Mutating an antibody against an acyl carrier protein

The target is an acyl carrier protein from Streptosporangiales: MTISLNDMVEIWREVLMVDDVGPRSDFFDLGGHSLTATRIVQRVEQACGVRLPVSAVHDHPTPEALTALLGTPRFTGR

The starting binder is an antibody Fv: VH: QVQLVQSGAEVKKPGSSVKVSCEASGVTSDNDTVSWVRQAPGQGLEWMGGILPISGRTNYAQKFQGRVTITADGLTSTVYMELSRLRSEDTAVYFCARESYKDRPPPIGLDIWGQGTMVTVSA VL: DIQMTQSPSSLSASVGDRVTITCRASQSILRTLNWYQQKPGKAPSLLIFSASNLQSGVPSRFSGSGSGTDFTLTISSLQPEDFATYYCQQNFRSPYTFGQGTKVEIK

Structure prediction before any mutation:
């Protein structure tokens, strides 16, 4: 199961409790930290079954970047 | 083991406000969110709003926007819900419930509930 | 807001029957669907999270399935203690709406 960019933006919005989140909104600029990164990866796993390390959010700190990571062969052949 | 203990039943007049407390006992996670859910007599469950206690950020259902305020006191591990300008249709049991976050598997759902607080609004 | 519609609103069944309750979301919620059981006078309790994961302590006769918009709770062999009202809830987008509930009565 894959997740769309719009779905990822919604996950960011819900976890950070910030209405103004777009595809390029930076996790750290929105007030993100290690605890909220954990909530993001947990919500992604809930939504589509893909388990991500918390570092994925730090390394790909926008909805667009994190969604692109999920589109790589590592995650799409599950 | 986490338990949520709510304040006692309230009888209120229309136009007044009620503030219900929800105290956590036991070890909780900073990632946990707390929701308030109400249930009018004989009716279903209605989500009102939630809070992430560590940040104090809240979200509210549009139906309650402007009348509900959810706050948290990290020193006492207590979350509060205040509902203002009460009407008879606000008569309900009010529950607090916790959405726990864990590494594996993530039980992202309201897995810990308070006992409920009956609020009766009558003239 | 995402609307959640349960079917049926109530049912009567005998001990040992297979019971199926459905829940439909007004738009895709992926797998972010929870099921709760509520007995009279009590707070709800979480049965299933993320569409199909059993909460700790929940008997294996309960199961959940579905993704997107259509979800099912199944009780494979109804027991007397399963008399309760069951609610689905999406937690994909706030407000985290509940279905209207399904009351299960034991004959």
């Amino acid at each position: 199961m894959t997740i769309s960019l719009n779905d990822m933006v919604e996950i960011w919005r819900e976890v950070l409790m910030v209405d103004d989140v777009g595809p390029r909104s930076d996790f750290f600029d929105l007030g993100g930290h290690s605890l909220t990164a954990t909530r993001i990866v947990q919500r992604v796993e809930q939504a589509c079954g893909v388990r991500l390390p918390v570092s994925a959010v730090h390394d790909h700190p926008t909805p667009e970047a994190l969604t692109a990571l999920l589109g790589t062969p590592r995650f799409t052949g599950r | 083991q986490v338990q949520l203990v709510q304040s006692g039943a309230e009888v209120k007049k229309p136009g007044s406000s009620v503030k219900v407390s929800c105290e956590a006992s036991g070890v909780t996670s900073d990632n946990d969110t707390v929701s308030w859910v109400r249930q009018a007599p004989g009716q279903g469950l209605e989500w009102m709003g939630g809070i992430l206690p560590i940040s104090g950020r809240t979200n509210y259902a549009q139906k309650f926007q402007g009348r509900v305020t959810i706050t948290a006191d990290g020193l006492t591990s207590t979350v509060y819900m205040e509902l203002s300008r009460l009407r008879s249709e606000d008569t309900a049991v009010y529950f607090c419930a916790r959405e726990s976050y864990k590494d594996r598997p993530p039980p992202i759902g309201l897995d810990i509930w308070g006992q409920g607080t009956m609020v009766t609004v009558s003239a | 807001d995402i609307q959640m519609t349960q079917s049926p609103s109530s049912l009567s069944a005998s001990v040992g029957d297979r019971v199926t309750i459905t829940c439909r979301a007004s738009q895709s919620i992926l797998r972010t669907l929870n099921w709760y059981q509520q007995k009279p006078g009590k707070a709800p309790s979480l049965l299933i999270f993320s569409a199909s994961n059993l909460q700790s302590g929940v008997p294996s006769r309960f199961s959940g399935s579905g993704s997107g918009t259509d979800f099912t709770l199944t009780i494979s062999s109804l027991q007397p203690e399963d008399f309760a009202t069951y609610y689905c809830q999406q937690n994909f987008r706030s407000p985290y709406t509940f279905g209207q509930g399904t009351k299960v009565e034991i004959k």

The site centers on the target's helical residues Glu10, Glu14, Arg39, Gln42, Arg43 and Gln46, with Met17, His33 and Arg51 in loops. Numbering runs sequentially along each chain, and binder residues are labelled heavy-chain or light-chain. All structures and outcomes come from computer predictions rather than measurements. Each variant is compared with the current lead, initially the starting binder.

Variant 1. Is it harmful or helpful to mutate heavy-chain Asn31 to Phe, heavy-chain Glu99 to Tyr and light-chain Phe92 to Val? Result: very harmful, the prediction says. In the lead, these residues respectively pack against target Leu35 and Arg39, form a salt bridge with target Arg43, and rest on target Asp7 and Glu10. The variant cannot be placed reliably, so the lost charge pair is only one suspect.

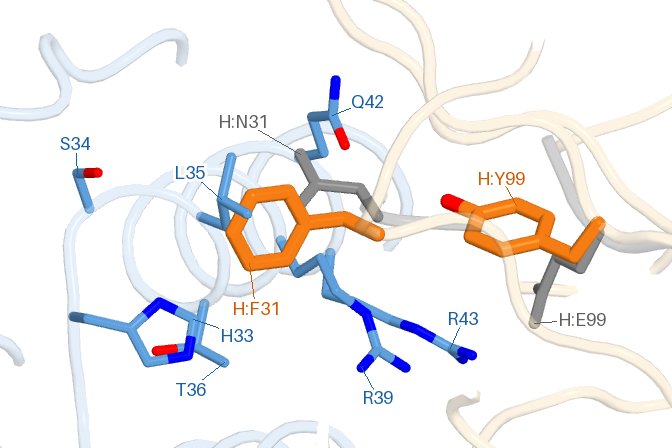
Heavy-chain Asn31 to Phe and Glu99 to Tyr, overlaid on the lead's pose near target Leu35, Arg39 and Arg43, with old side chains gray, new ones orange and target residues blue. Throughout, dashed lines are the polar contacts of just the one model drawn; the text follows the consensus of the predictions, so the two can differ.

Variant 2. If we mutate heavy-chain Ile51 to Val, light-chain Arg93 to Tyr and light-chain Ser94 to Thr, do we lose affinity? Result: yes, predicted affinity falls sharply. Heavy-chain Ile51 only grazes target Met17, but light-chain Arg93 forms a salt bridge with target Glu10, and light-chain Ser94 hydrogen-bonds to target Glu14. No dependable pose emerges, perhaps because neutral tyrosine cannot replace that bridge.

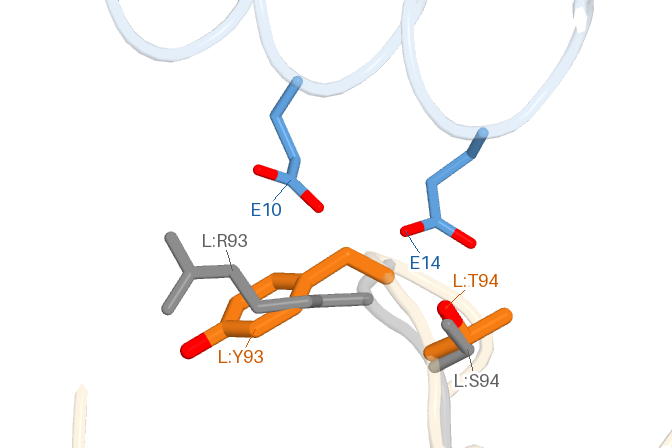
Light-chain Arg93 to Tyr and Ser94 to Thr, overlaid on the lead's pose beside target Glu10 and Glu14.

Variant 3. Which tag suits heavy-chain Asn31 to Tyr, heavy-chain Leu52 to Thr and light-chain Arg93 to Leu: better, worse or tie? Result: worse, by a wide predicted margin. The variant puts a ring beside target Leu35, shortens a side chain that packs on target Met17, and removes the charge facing target Glu10. Its placement is too uncertain to show which matters.

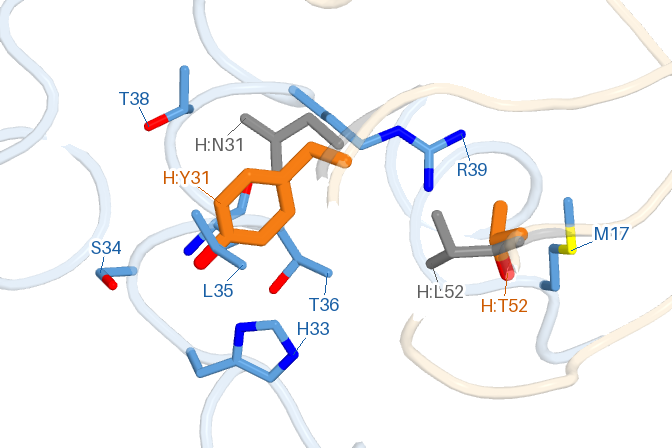
Heavy-chain Asn31 to Tyr and Leu52 to Thr, overlaid on the lead's pose near target Met17, Leu35 and Arg39.

Variant 4. In your opinion, do heavy-chain Asn31 to Val and light-chain Ser94 to Pro push affinity up or down? Result: far down, as modelled. Valine replaces a polar group beside target Leu35 and Arg39. Proline has neither a hydroxyl nor a backbone NH to offer target Glu14, and it stiffens the loop. Either mutation could explain why no convincing complex appears.

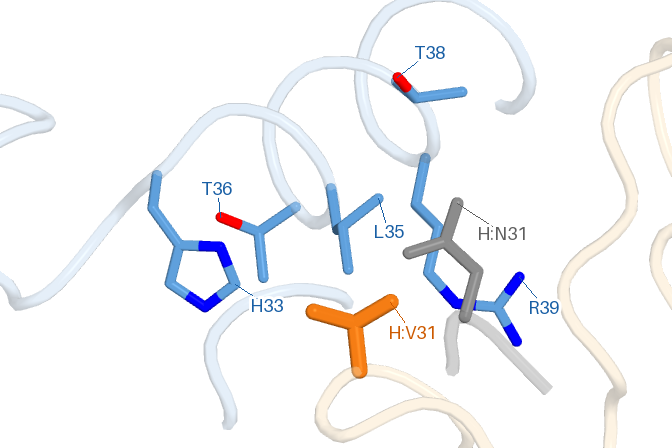
Heavy-chain Asn31 to Val near target Leu35 and Arg39.

Variant 5. Should heavy-chain Asn31 to Asp, heavy-chain Ile108 to Pro and light-chain Asn91 to Ala count as a downgrade? Result: yes, a large predicted downgrade. Heavy-chain Ile108 packs on target Gln42, Arg43 and Gln46, while light-chain Asn91 hydrogen-bonds to the last two. Shrinking both may undermine this patch, though no trustworthy pose confirms it. Every variant altering heavy-chain Asn31 has fared badly, but always with other mutations present.

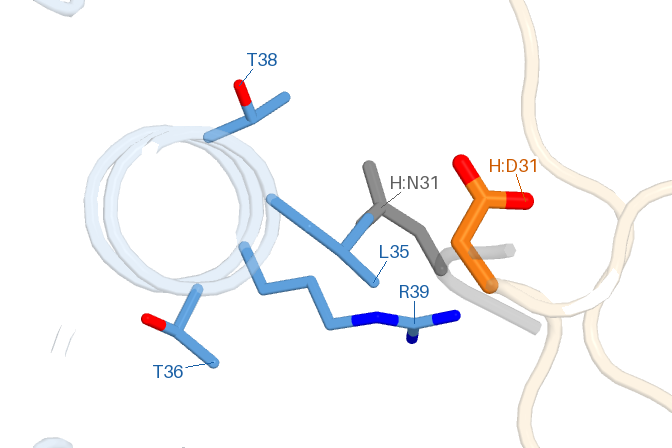
Heavy-chain Asn31 to Asp near target Leu35 and Arg39.

Variant 6. Are heavy-chain Ile108 to Phe and light-chain Ser94 to Leu harmful or helpful? Result: helpful, the prediction suggests. Phenylalanine keeps the packing on target Gln42, Arg43 and Gln46, although a backbone hydrogen bond to Gln46 goes. Leucine trades hydrogen bonds to target Glu14 for packing on Glu14 and Met17. Added nonpolar surface may outweigh these losses and those of nearby light-chain contacts with target Gln46 and Ala47. Both mutations enter the current lead, their separate effects unknown.

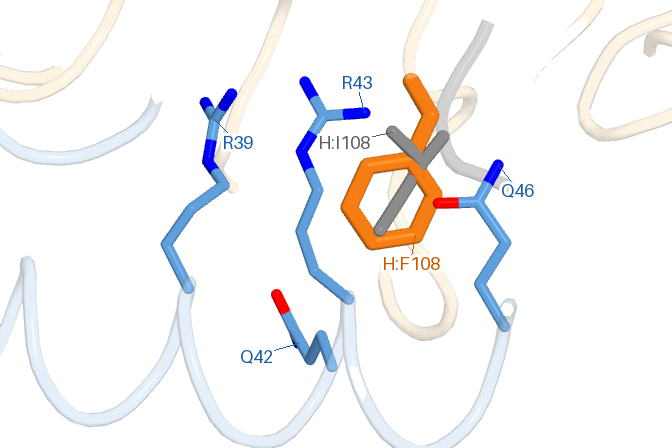
Heavy-chain Ile108 to Phe beside target Gln42, Arg43 and Gln46.

Variant 7. If we mutate heavy-chain Ile54 to Val, do we lose affinity? Result: no, predicted affinity stays about level. Both side chains pack on target His33, so isoleucine's extra carbon seems to add little. The current lead keeps isoleucine.

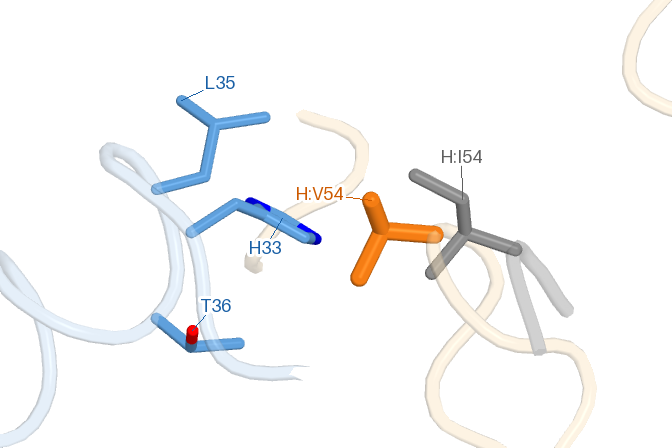
Heavy-chain Ile54 to Val near target His33 and Leu35.

Variant 8. Would you tag light-chain Ser50 to Asp with light-chain Tyr96 to Arg as better, worse or a tie? Result: much worse in the prediction. The serine hydrogen-bonds to target Gln46 and the tyrosine to target Glu14, each also packing on its partner. Arginine might pair with Glu14, but target Arg43 is nearby and could repel it. The variant has no reliable pose, so this remains conjecture.

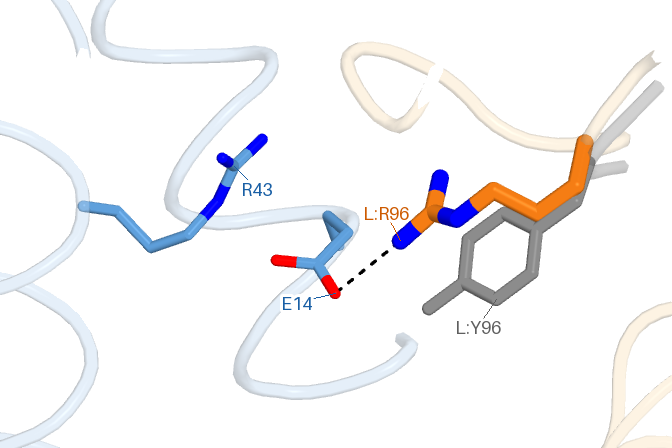
Light-chain Tyr96 to Arg near target Glu14 and Arg43.

Variant 9. Which way do you think heavy-chain Thr58 to Glu, heavy-chain Tyr101 to Ser and light-chain Asn91 to Gln push affinity? Result: down, as computed. Glutamate loses threonine's slight contact with target Met17. The tyrosine packs on target Leu35 and Thr38, whereas serine merely brushes target Arg39. Glutamine rests on target Arg43 without the former backbone hydrogen bond. Losing the ring's broad surface plausibly contributes.

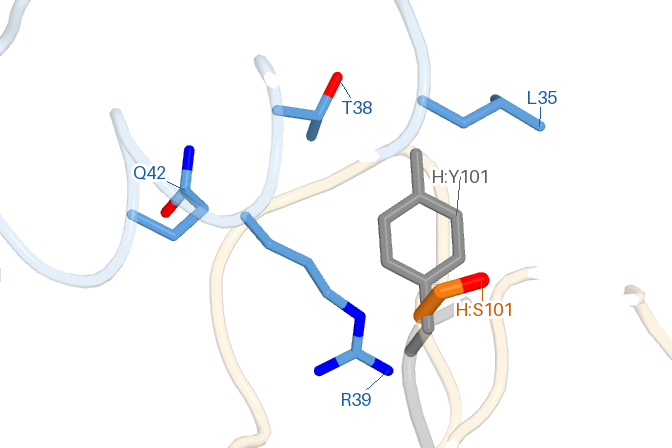
Heavy-chain Tyr101 to Ser near target Leu35, Thr38 and Arg39.

Variant 10. Should we consider light-chain Thr32 to His a downgrade from the current lead? Result: yes, a steep one in the prediction. Threonine makes only glancing contact with target Arg43 and Gln46, yet this mutation alone leaves the binder without a credible pose. Those contacts do not explain so large a loss, though there may be no room for a ring.

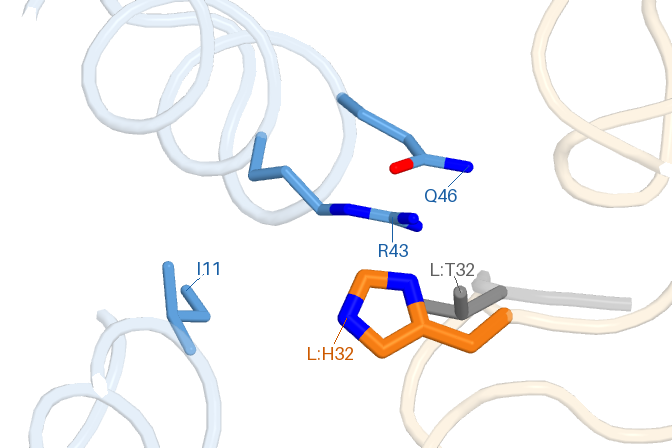
Light-chain Thr32 to His, overlaid on the lead's pose near target Arg43 and Gln46.

Variant 11. Is heavy-chain Ser55 to Asp harmful or helpful? Result: helpful, as predicted for this single mutation. Serine has no lasting target contact, while aspartate hydrogen-bonds to target His33, its carboxylate a natural acceptor for the ring's NH. Nearby, heavy-chain Arg57 gains a hydrogen bond to the backbone of target Gly31, although heavy-chain Leu52 stops packing on target Met17. The new bonds probably account for the gain, and this becomes the current lead.

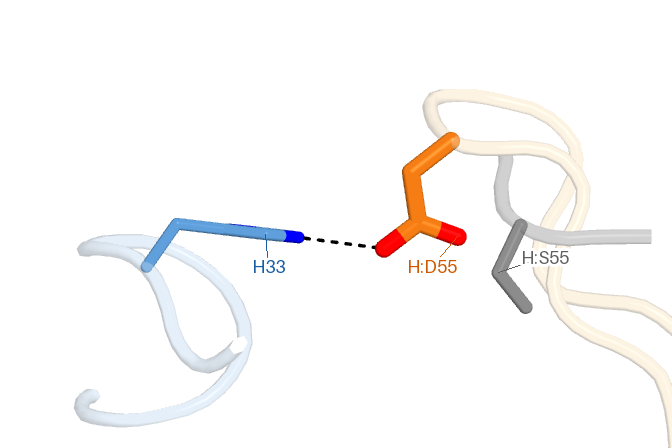
Heavy-chain Ser55 to Asp beside target His33.

Variant 12. If we mutate heavy-chain Thr33 to Met, heavy-chain Arg104 to Asp and light-chain Asn91 to Thr, do we lose affinity? Result: no, we are predicted to gain it. Methionine keeps the packing on target Met17. The old arginine pairs with target Glu45 but sits near the like charge of target Arg51. Aspartate reverses this, bridging to Arg51 while lying near Glu45, and also hydrogen-bonds to target Gln42. The new threonine keeps the backbone hydrogen bond to target Arg43 and adds one from its side chain. The extra bonds may explain the gain, but no mutation is isolated. All three join the current lead.

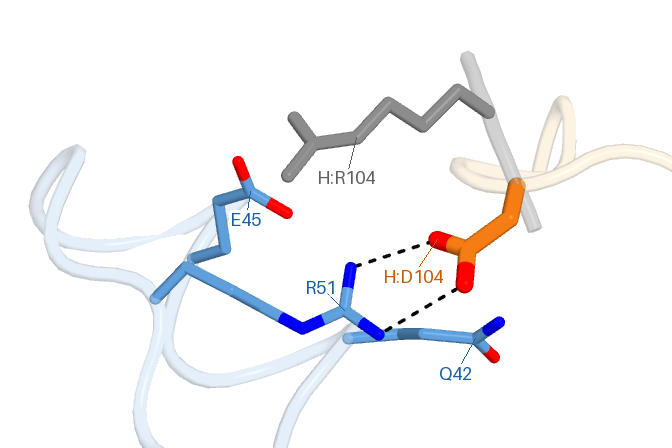
Heavy-chain Arg104 to Asp among target Gln42, Glu45 and Arg51.

Variant 13. Is heavy-chain Pro106 to Gln with light-chain Thr91 to Tyr better, worse or a tie? Result: far worse, as modelled. Glutamine gives up proline's packing on target Gln42. Tyrosine packs on target Arg43 and hydrogen-bonds to target Gln46, but loses threonine's hydrogen bonds to Arg43. Heavy-chain Asp104 also loses its bridge to target Arg51, suggesting that the loop shifts.

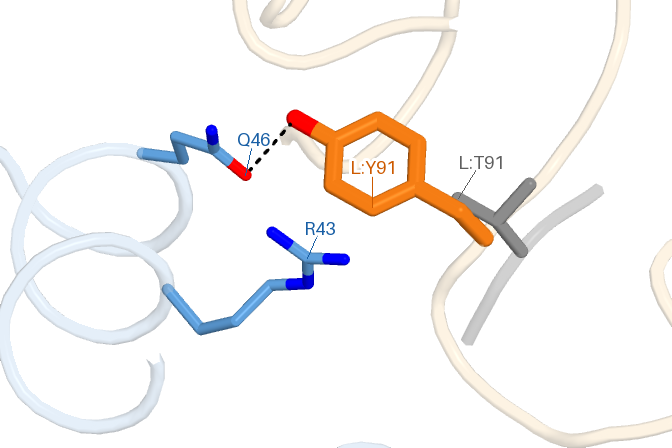
Light-chain Thr91 to Tyr beside target Arg43 and Gln46.

Variant 14. Would you say light-chain Leu30 to Asn, Arg31 to Asp and Arg93 to Asn push affinity up or down? Result: a long way down, by prediction. In the lead, these residues respectively pack on target Asp7, skim target Gln46 and form the salt bridge with target Glu10. Removing positive charge and adding negative charge probably suits this acidic region poorly, though the variant's position is unresolved.

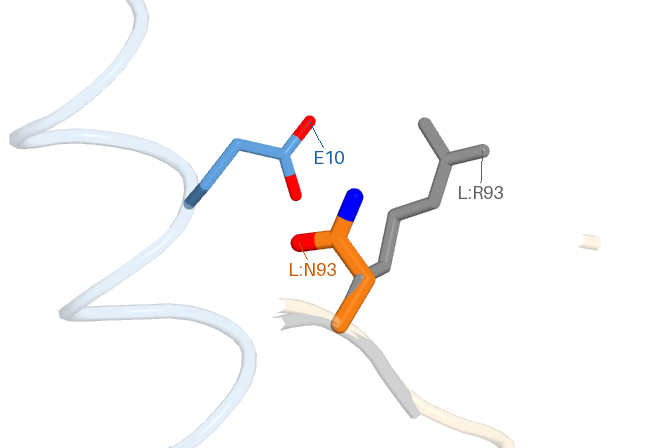
Light-chain Arg93 to Asn, overlaid on the lead's pose beside target Glu10.

Variant 15. Should heavy-chain Asp55 to Tyr, Asp104 to Leu and Phe108 to Tyr be considered a downgrade? Result: yes, a large computed downgrade. Heavy-chain Tyr55 hydrogen-bonds to target His33, Thr36 and the Gly31 backbone. However, heavy-chain Leu104 and Tyr108 hold no stable target contact, giving up the bridge to target Arg51 and the packing on target Gln42, Arg43 and Gln46. Those losses likely outweigh the gains.

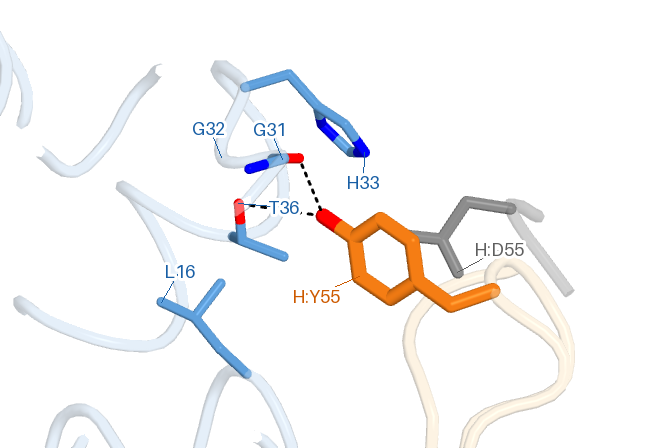
Heavy-chain Asp55 to Tyr near target Gly31, His33 and Thr36.

The best design is variant 12, which carries heavy-chain Met33, Asp55, Asp104 and Phe108 with light-chain Thr91 and Leu94. It is predicted to bind far better than the start, with a confidently modelled interface.

Its sequence is: VH: QVQLVQSGAEVKKPGSSVKVSCEASGVTSDNDMVSWVRQAPGQGLEWMGGILPIDGRTNYAQKFQGRVTITADGLTSTVYMELSRLRSEDTAVYFCARESYKDDPPPFGLDIWGQGTMVTVSA VL: DIQMTQSPSSLSASVGDRVTITCRASQSILRTLNWYQQKPGKAPSLLIFSASNLQSGVPSRFSGSGSGTDFTLTISSLQPEDFATYYCQQTFRLPYTFGQGTKVEIK

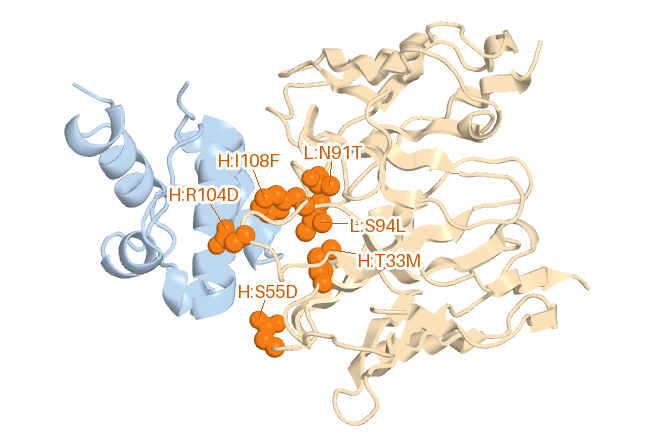
The whole final complex, with the target pale blue, the binder pale orange and side chains that differ from the start as orange spheres.

On the target's Gln42, Arg43 and Gln46 patch, the predictions favor nonpolar packing from heavy-chain Phe108 and Pro106, with small hydrogen-bonding partners at light-chain Thr91 and Ser50. Around target Glu14 and Met17, they favor light-chain Leu94 and heavy-chain Met33 for packing, and light-chain Tyr96 for a hydrogen bond. They also favor complementary polar partners: heavy-chain Asp55 for target His33, heavy-chain Asp104 for target Arg51, and light-chain Arg93 for target Glu10.

The clearest thing to avoid is histidine at light-chain 32, whereas heavy-chain 54 tolerates either isoleucine or valine. The predictions also lean against replacing heavy-chain Asn31, shrinking heavy-chain Tyr101 or neutralizing light-chain Arg93, although those mutations appear only in combinations.